The binder covers a patch of 5-hydroxyisourate hydrolase from Enterobacterales that is made of β-strands and neighbouring loops. The strands expose several leucines, while the loops contribute aromatic, polar and charged side chains. Binding outcomes here are estimates computed from predicted structures, and neither the structures nor the outcomes have been measured.

Target sequence: MNKSALYLLLTPLMMAPALSIAASDILSVHILNQQTGKPASNVEVTLEKKQSNTWVRLNSEKTDNDGRIKSIWPDNTETPTVGDYRVVFKTGEYFKEQGKESFFPEIPVEFHINNVNEHYHIPLLLSQYGYSTYRGS

Starting minibinder, 67 residues: GESESAIQSHFPLTEENQKLLMKIFDMEDRKYERKLEGDDDDDDEEDEEFLRYMRIINEAMKKYASQ

Folding the sequences together gives this model.
Amino acid sequence: MNKSALYLLLTPLMMAPALSIAASDILSVHILNQQTGKPASNVEVTLEKKQSNTWVRLNSEKTDNDGRIKSIWPDNTETPTVGDYRVVFKTGEYFKEQGKESFFPEIPVEFHINNVNEHYHIPLLLSQYGYSTYRGS
Amino acid sequence: GESESAIQSHFPLTEENQKLLMKIFDMEDRKYERKLEGDDDDDDEEDEEFLRYMRIINEAMKKYASQ
């Protein structure tokens, strides 16, 4: 009786779960603290969709130790719908936790999705008194 | 679309500073990717260049905010 065939059948199974999780990145963010030159970790970011002149919250996540949210989109959503969205960076609380004041209580960044199969990336260069953002890659 | 509509900033950025903004994030992305690959080296020349670009944008923001 050959036990080598049994462990070979188990080895390929460990590759599949990682691939299925990594494939659904619709919208990512990356925050750099302009004043320290370092990632801004633990910053809350909310995703909202414009519906009938109001903003409806879809999800909220916090940046990791590298200042990133790899996917702010809820995993159980098949695709985004076409429309106007925004991410709201809760930067006032981020600076407050460091004992600093921020000119902005939060920073909303609006964008439009018209291609539901694209990946979107929003980098934010952040200070207490200013910010810069653009559509990244 | 318009090229300026691709960048949103609280302060107006020169075309040169817009390029630096994108370069700052590209440099950080490359450093992050090397870290994920297990290459935990420090490139002192690249780190100094990154900080220099950051200072340029910081000074531009400070000049605008002091007006």

The binder meets this surface with a loop and two helices. Its N-terminal loop runs alongside target residues 131 to 134, making backbone hydrogen bonds. Helix 1 lies across the strands and forms salt bridges with target D66 and R68, and helix 2 sits against target Q34, G37 and L125. Each mutant is compared with the working design, the best so far, which at first is the starting sequence.

When you put I57V into the binder, predicted affinity for the target holds. I57, in helix 2, rests against target L125, whereas valine, one carbon smaller, only grazes L125 and Q34. That bit of packing seems to matter little, and the working design keeps isoleucine.

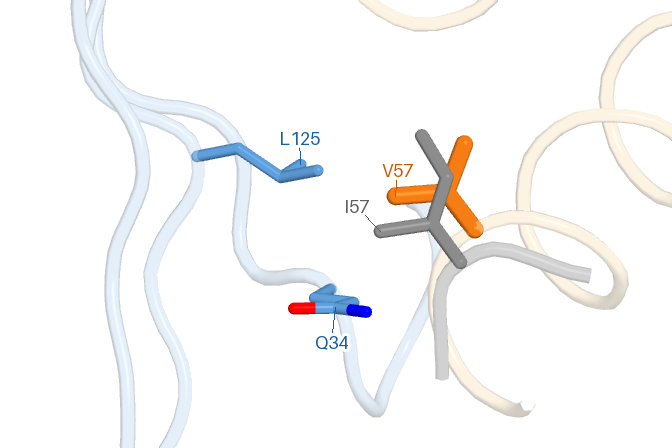
I57V beside target Q34 and L125, with the old side chain in gray, the new one in orange and target residues in blue. In every panel, a dashed line is a polar contact in that particular model; the text goes by what most predictions agree on, which may be fewer bonds.

M22D is worth a look, because it severely impairs modelled binding. M22, in helix 1, lies against the ring of target Y134. The aspartate mutant cannot be placed reliably on the target, so its contacts are unknown, but a short, charged side chain is probably a poor substitute for methionine against an aromatic ring. M22 stays.

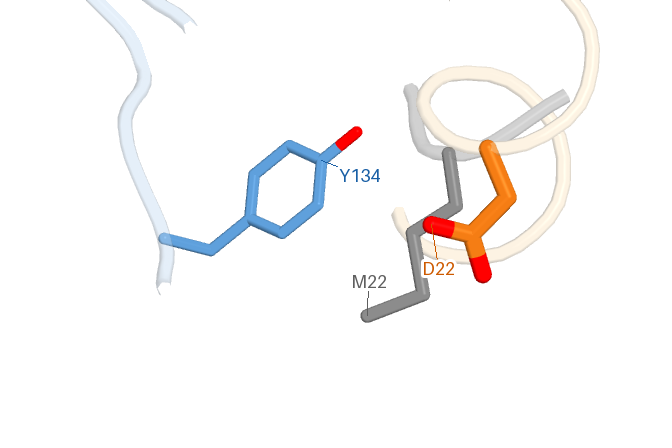
M22D shown with target Y134.

Seemingly, the L21D mutant has lower predicted affinity than the working design. L21, also in helix 1, nestles against target L125, S132 and Y134. No dependable bound arrangement emerges with aspartate. The likely cost is stripping water from a carboxylate at a largely nonpolar spot, and the mutation is dropped.

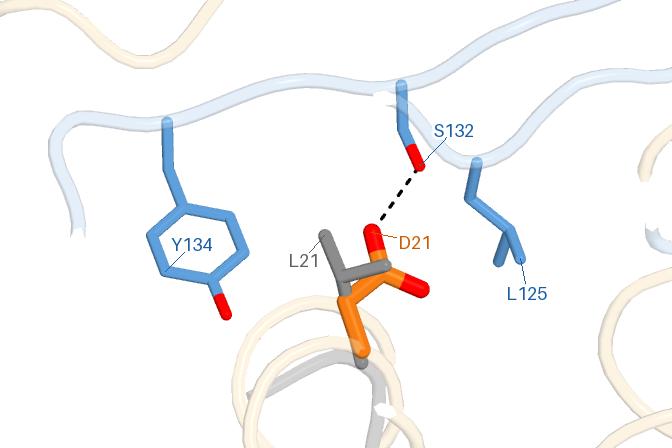
L21D with target L125, S132 and Y134.

When you put M54H into the binder, computed affinity falls sharply. M54 reaches from helix 2 to target Q34, G37 and L125, while the mutant's position on the target is uncertain. A flexible methionine may follow this surface in a way that a rigid, more polar imidazole cannot. The working design retains M54.

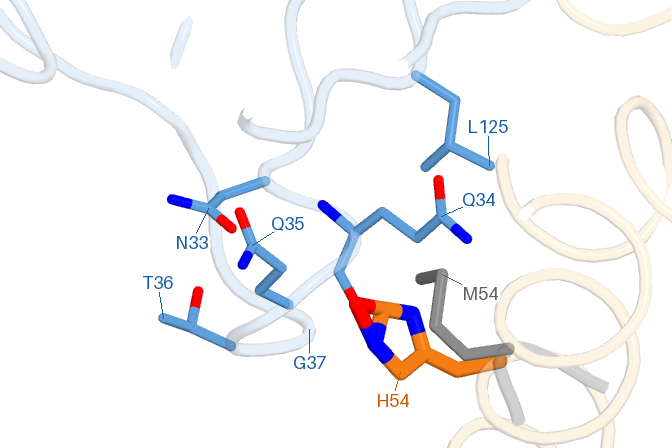
M54H with target N33, Q34, Q35, T36, G37 and L125.

E28A deserves a look, because it improves predicted binding. The glutamate in helix 1 presses against target H30 and L32, and alanine only brushes H30, L32 and R68. Since less contact does better, the glutamate may crowd the site or pay a penalty for holding a charge beside a leucine. E28A joins the working design.

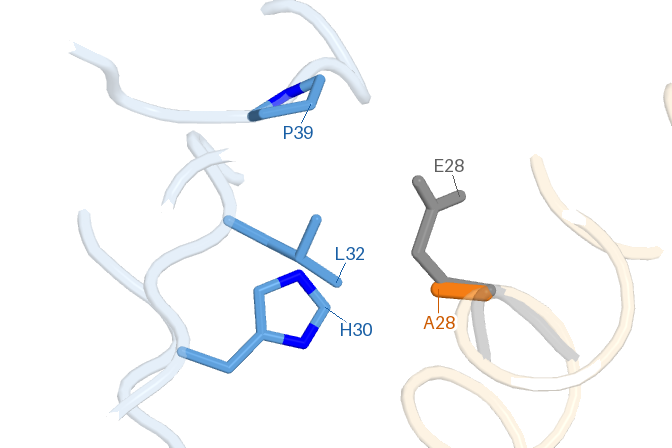
E28A with target H30, L32 and P39.

The S3F mutant's computed affinity appears lower than that of the working design. Neither serine nor phenylalanine makes lasting contact with the target from this position near the binder's N-terminus. A hydrogen bond from binder Q8 to target Y131 disappears, which could mean the loop shifts, but local contacts do not explain the result. S3 stays.

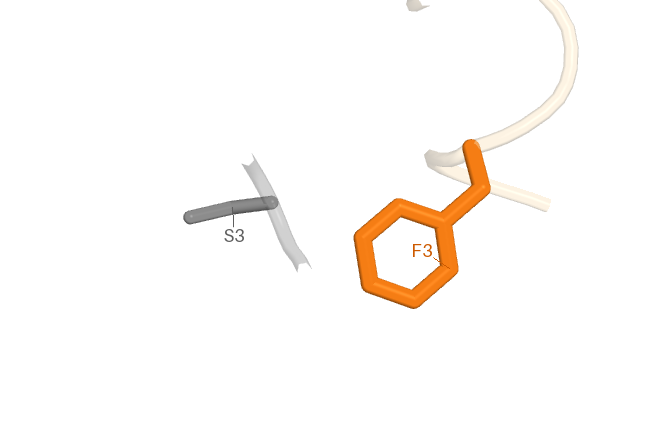
S3F, with the old binder laid onto the new pose and no target residue near enough to draw.

When you put H10V into the binder, modelled affinity stays about level. H10, in the loop, touches target F104, G130 and Y131 and pairs its backbone with that of Y131. Valine keeps all of this except the contact with G130. Elsewhere, binder I57 loses its packing against target L125, and binder M61 against target G130, at no evident net cost. The mutation is not carried forward.

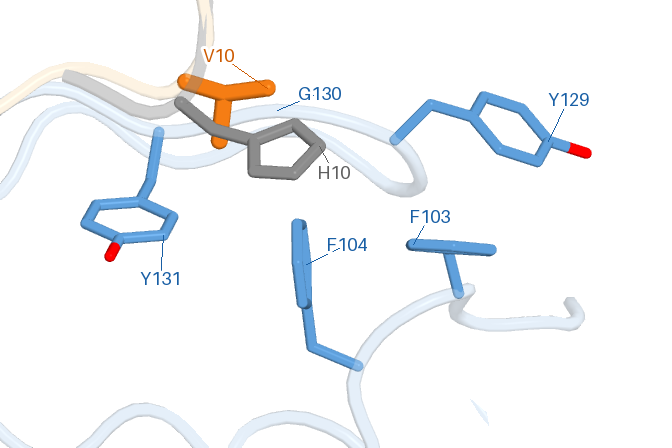
H10V with target F103, F104, Y129, G130 and Y131.

H10L is worth a look, because it hardly moves predicted binding. Leucine packs only against target F104, yet the backbone hydrogen bond to target Y131 survives. These shared features may matter more than the imidazole does. The working design is unchanged.

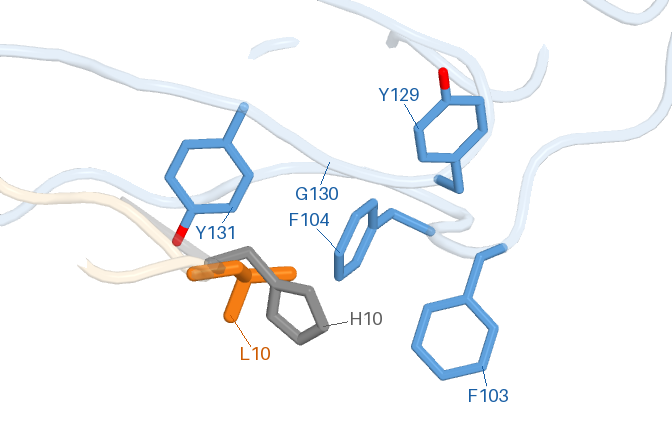
H10L with target F103, F104, Y129, G130 and Y131.

Seemingly, F25L leaves predicted affinity far below that of the working design. From helix 1, F25 spreads over target H30, L32, P123, L124, L125 and Y134, of which leucine reaches only P123 and Y134. Binder F50 picks up target L32, but binder L21 and I57 lose their packing against target Y134 and L125 respectively, and binder Q8 loses its hydrogen bond to target Y131. The phenyl ring probably both fills the centre of the site and seats its neighbours, and it is retained.

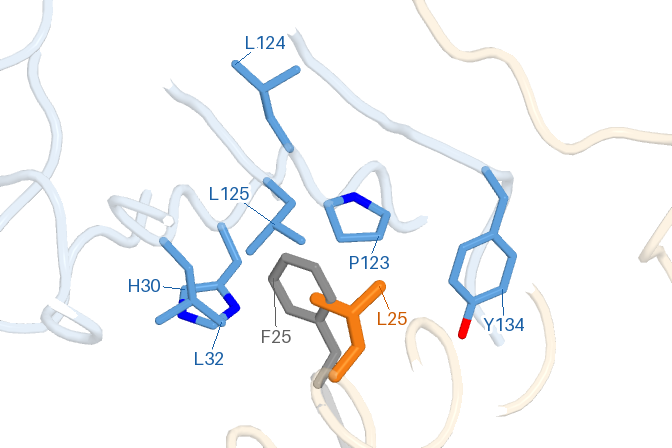
F25L with target H30, L32, P123, L124, L125 and Y134.

When you put M61E into the binder, predicted affinity rises greatly. In the working design, M61 of helix 2 leans on target S127 and G130. Glutamate instead forms hydrogen bonds with target Q34, S127 and the backbone of G130, and binder I57 gains packing against Q34. This corner of the target offers hydrogen-bond donors, which a carboxylate likely satisfies much better than a thioether. M61E is carried forward alongside E28A.

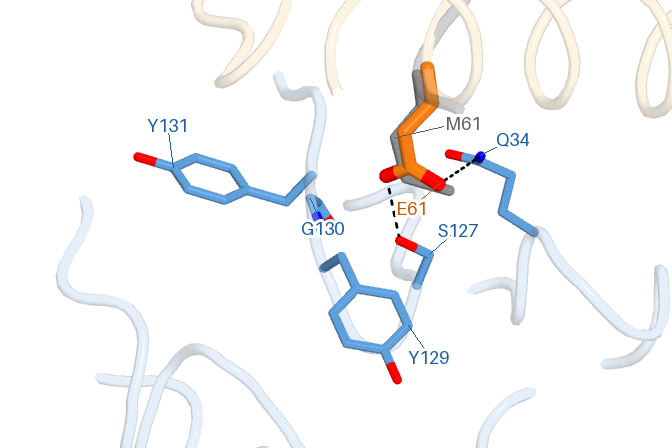
M61E with target Q34, S127, Y129, G130 and Y131.

E61Q merits a look, because it weakens modelled binding. Glutamine still bonds to target Q34 and S127 but loses the G130 backbone, and binder I57 slips off Q34. The two side chains are nearly the same size, which suggests that glutamate's charge or its second acceptor oxygen is what counts. E61 stays.

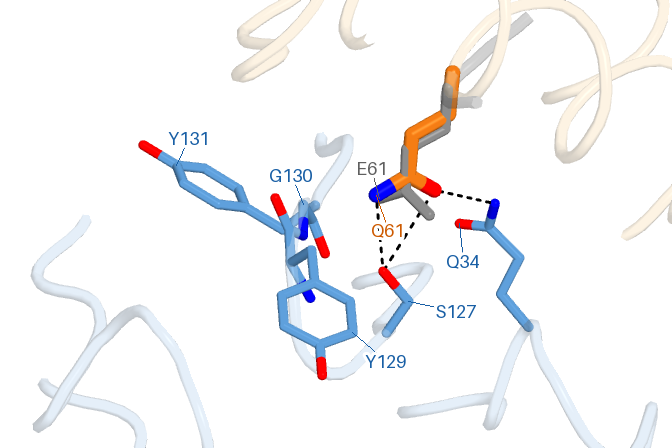
E61Q with target Q34, S127, Y129, G130 and Y131.

Compared with the working design, the A28H mutant appears to have lower computed affinity. Histidine restores the close contact with target H30 and L32 that alanine largely avoids. Both glutamate and histidine fare worse than alanine, so bulk is a simpler explanation than negative charge alone. A28 is kept.

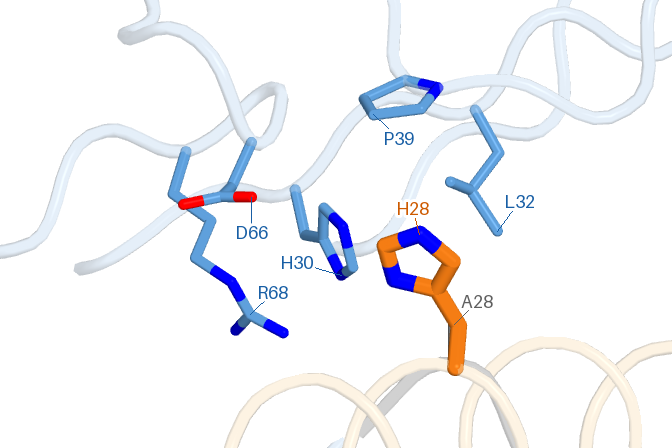
A28H with target H30, L32, P39, D66 and R68.

When you put F11Y into the binder, expected affinity holds. Either ring at this loop position lies against target G130, and tyrosine adds a hydrogen bond to target Q34. The new bond may only repay the cost of displacing water, and the working design continues with F11.

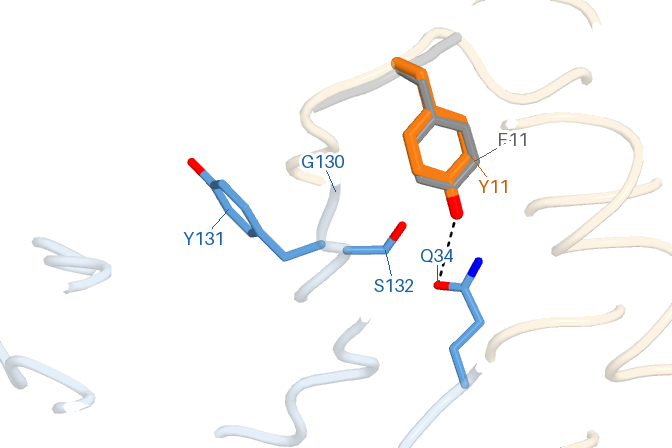
F11Y with target Q34, G130, Y131 and S132.

S9R is worth a look, because it impairs predicted binding. In the binder's loop, S9 sits against target S132 and hydrogen-bonds to it and to the Y131 backbone. Arginine trades these for contact with target F103 and F104. Binder M54 gains target L32, but binder E61 loses its bond to the target's G130 backbone. The added packing apparently cannot replace the close polar fit, so S9 remains.

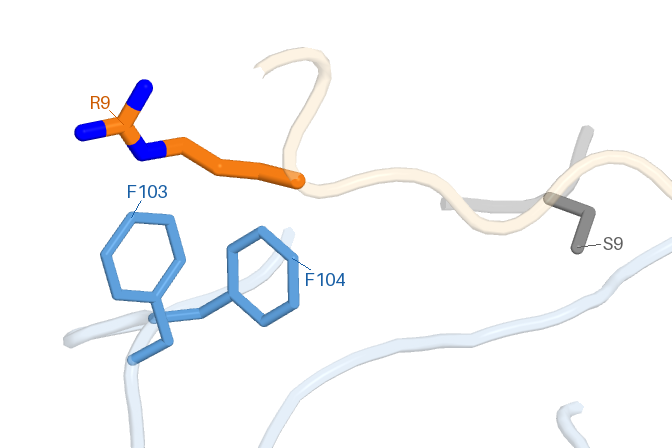
S9R with target F103 and F104, the old binder laid onto the new pose.

Seemingly, the N58L mutant's modelled affinity is lower than the working design's. N58, in helix 2, hydrogen-bonds to both the backbone and side chain of target Q34, whereas leucine merely rests against Q34 and Q35. Binder M54 gains a backbone hydrogen bond to target Q34 but leaves L125, and binder E61 gains packing against target G130 but loses its bond to Q34. Disruption of the polar network around Q34 is the probable cause, and N58 stays.

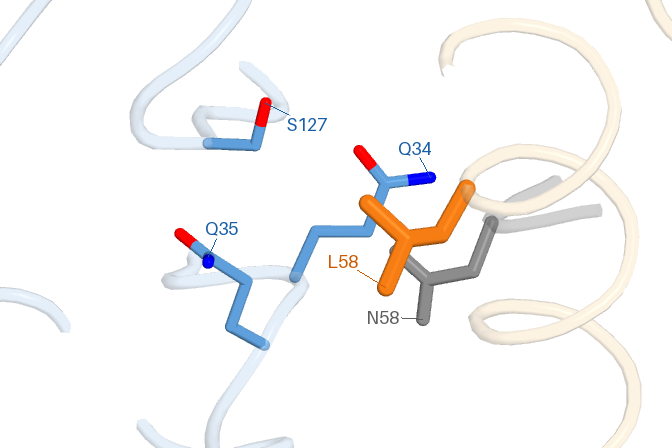
N58L with target Q34, Q35 and S127.

When you put I24H into the binder, predicted affinity drops steeply. I24, in helix 1, only skims target L32, and the mutant yields no trustworthy complex. So light a contact does not explain so large a loss, though isoleucine may help hold the binder's own helices together. The mutation is discarded.

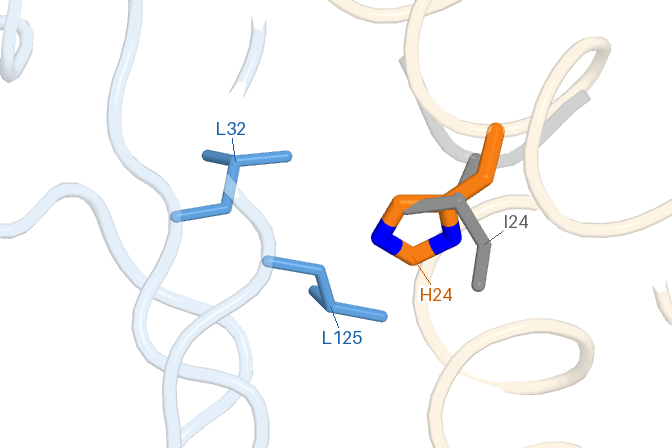
I24H with target L32 and L125.

H10T deserves a look, because it improves computed binding. Threonine preserves histidine's contacts with target F104, G130 and Y131, including the backbone pairing, and adds a hydrogen bond to the Y131 backbone, while binder S9 gives up its own bond to that backbone. Valine, similar in shape, brings no gain, which points to threonine's hydroxyl, although that comparison predates M61E. H10T enters the working design.

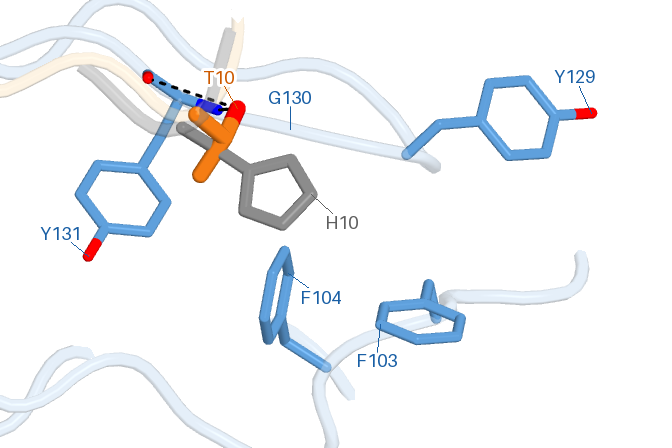
H10T with target F103, F104, Y129, G130 and Y131.

The best design overall combines H10T, E28A and M61E. It is predicted to bind far better than the starting design, and its interface is modelled with confidence.

Final sequence: GESESAIQSTFPLTEENQKLLMKIFDMADRKYERKLEGDDDDDDEEDEEFLRYMRIINEAEKKYASQ

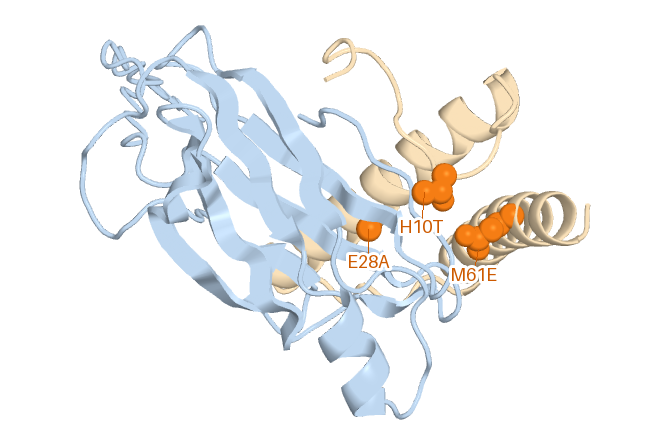
The whole final complex, with the target in pale blue, the binder in pale orange and the side chains changed by H10T, E28A and M61E as orange spheres.

Against this target, the predictions favor a nonpolar centre with closely fitted polar groups around it. The centre needs a broad aromatic ring at binder position 25, supported by hydrophobic L21, M22 and M54 against target L125 and Y134. Binder I24 is best kept despite its light contact, and position 28 does best with a small side chain over target H30 and L32.

Around that centre, the predictions favor a carboxylate at binder position 61 for target Q34, S127 and G130, an asparagine at 58 for Q34, and small hydroxyl-bearing residues at 9 and 10 along target Y131 and S132. Salt bridges from binder D29 and K35 to target R68 and D66 persist, though no mutant tests them. Valine at binder position 57 and tyrosine at 11 are tolerated without gain. The changes to avoid in the binder are aspartate at 21 or 22, histidine at 24 or 54, leucine in place of the ring at 25, bulk at 3, 9 or 28, and side chains at 58 or 61 that give up hydrogen bonds to the target.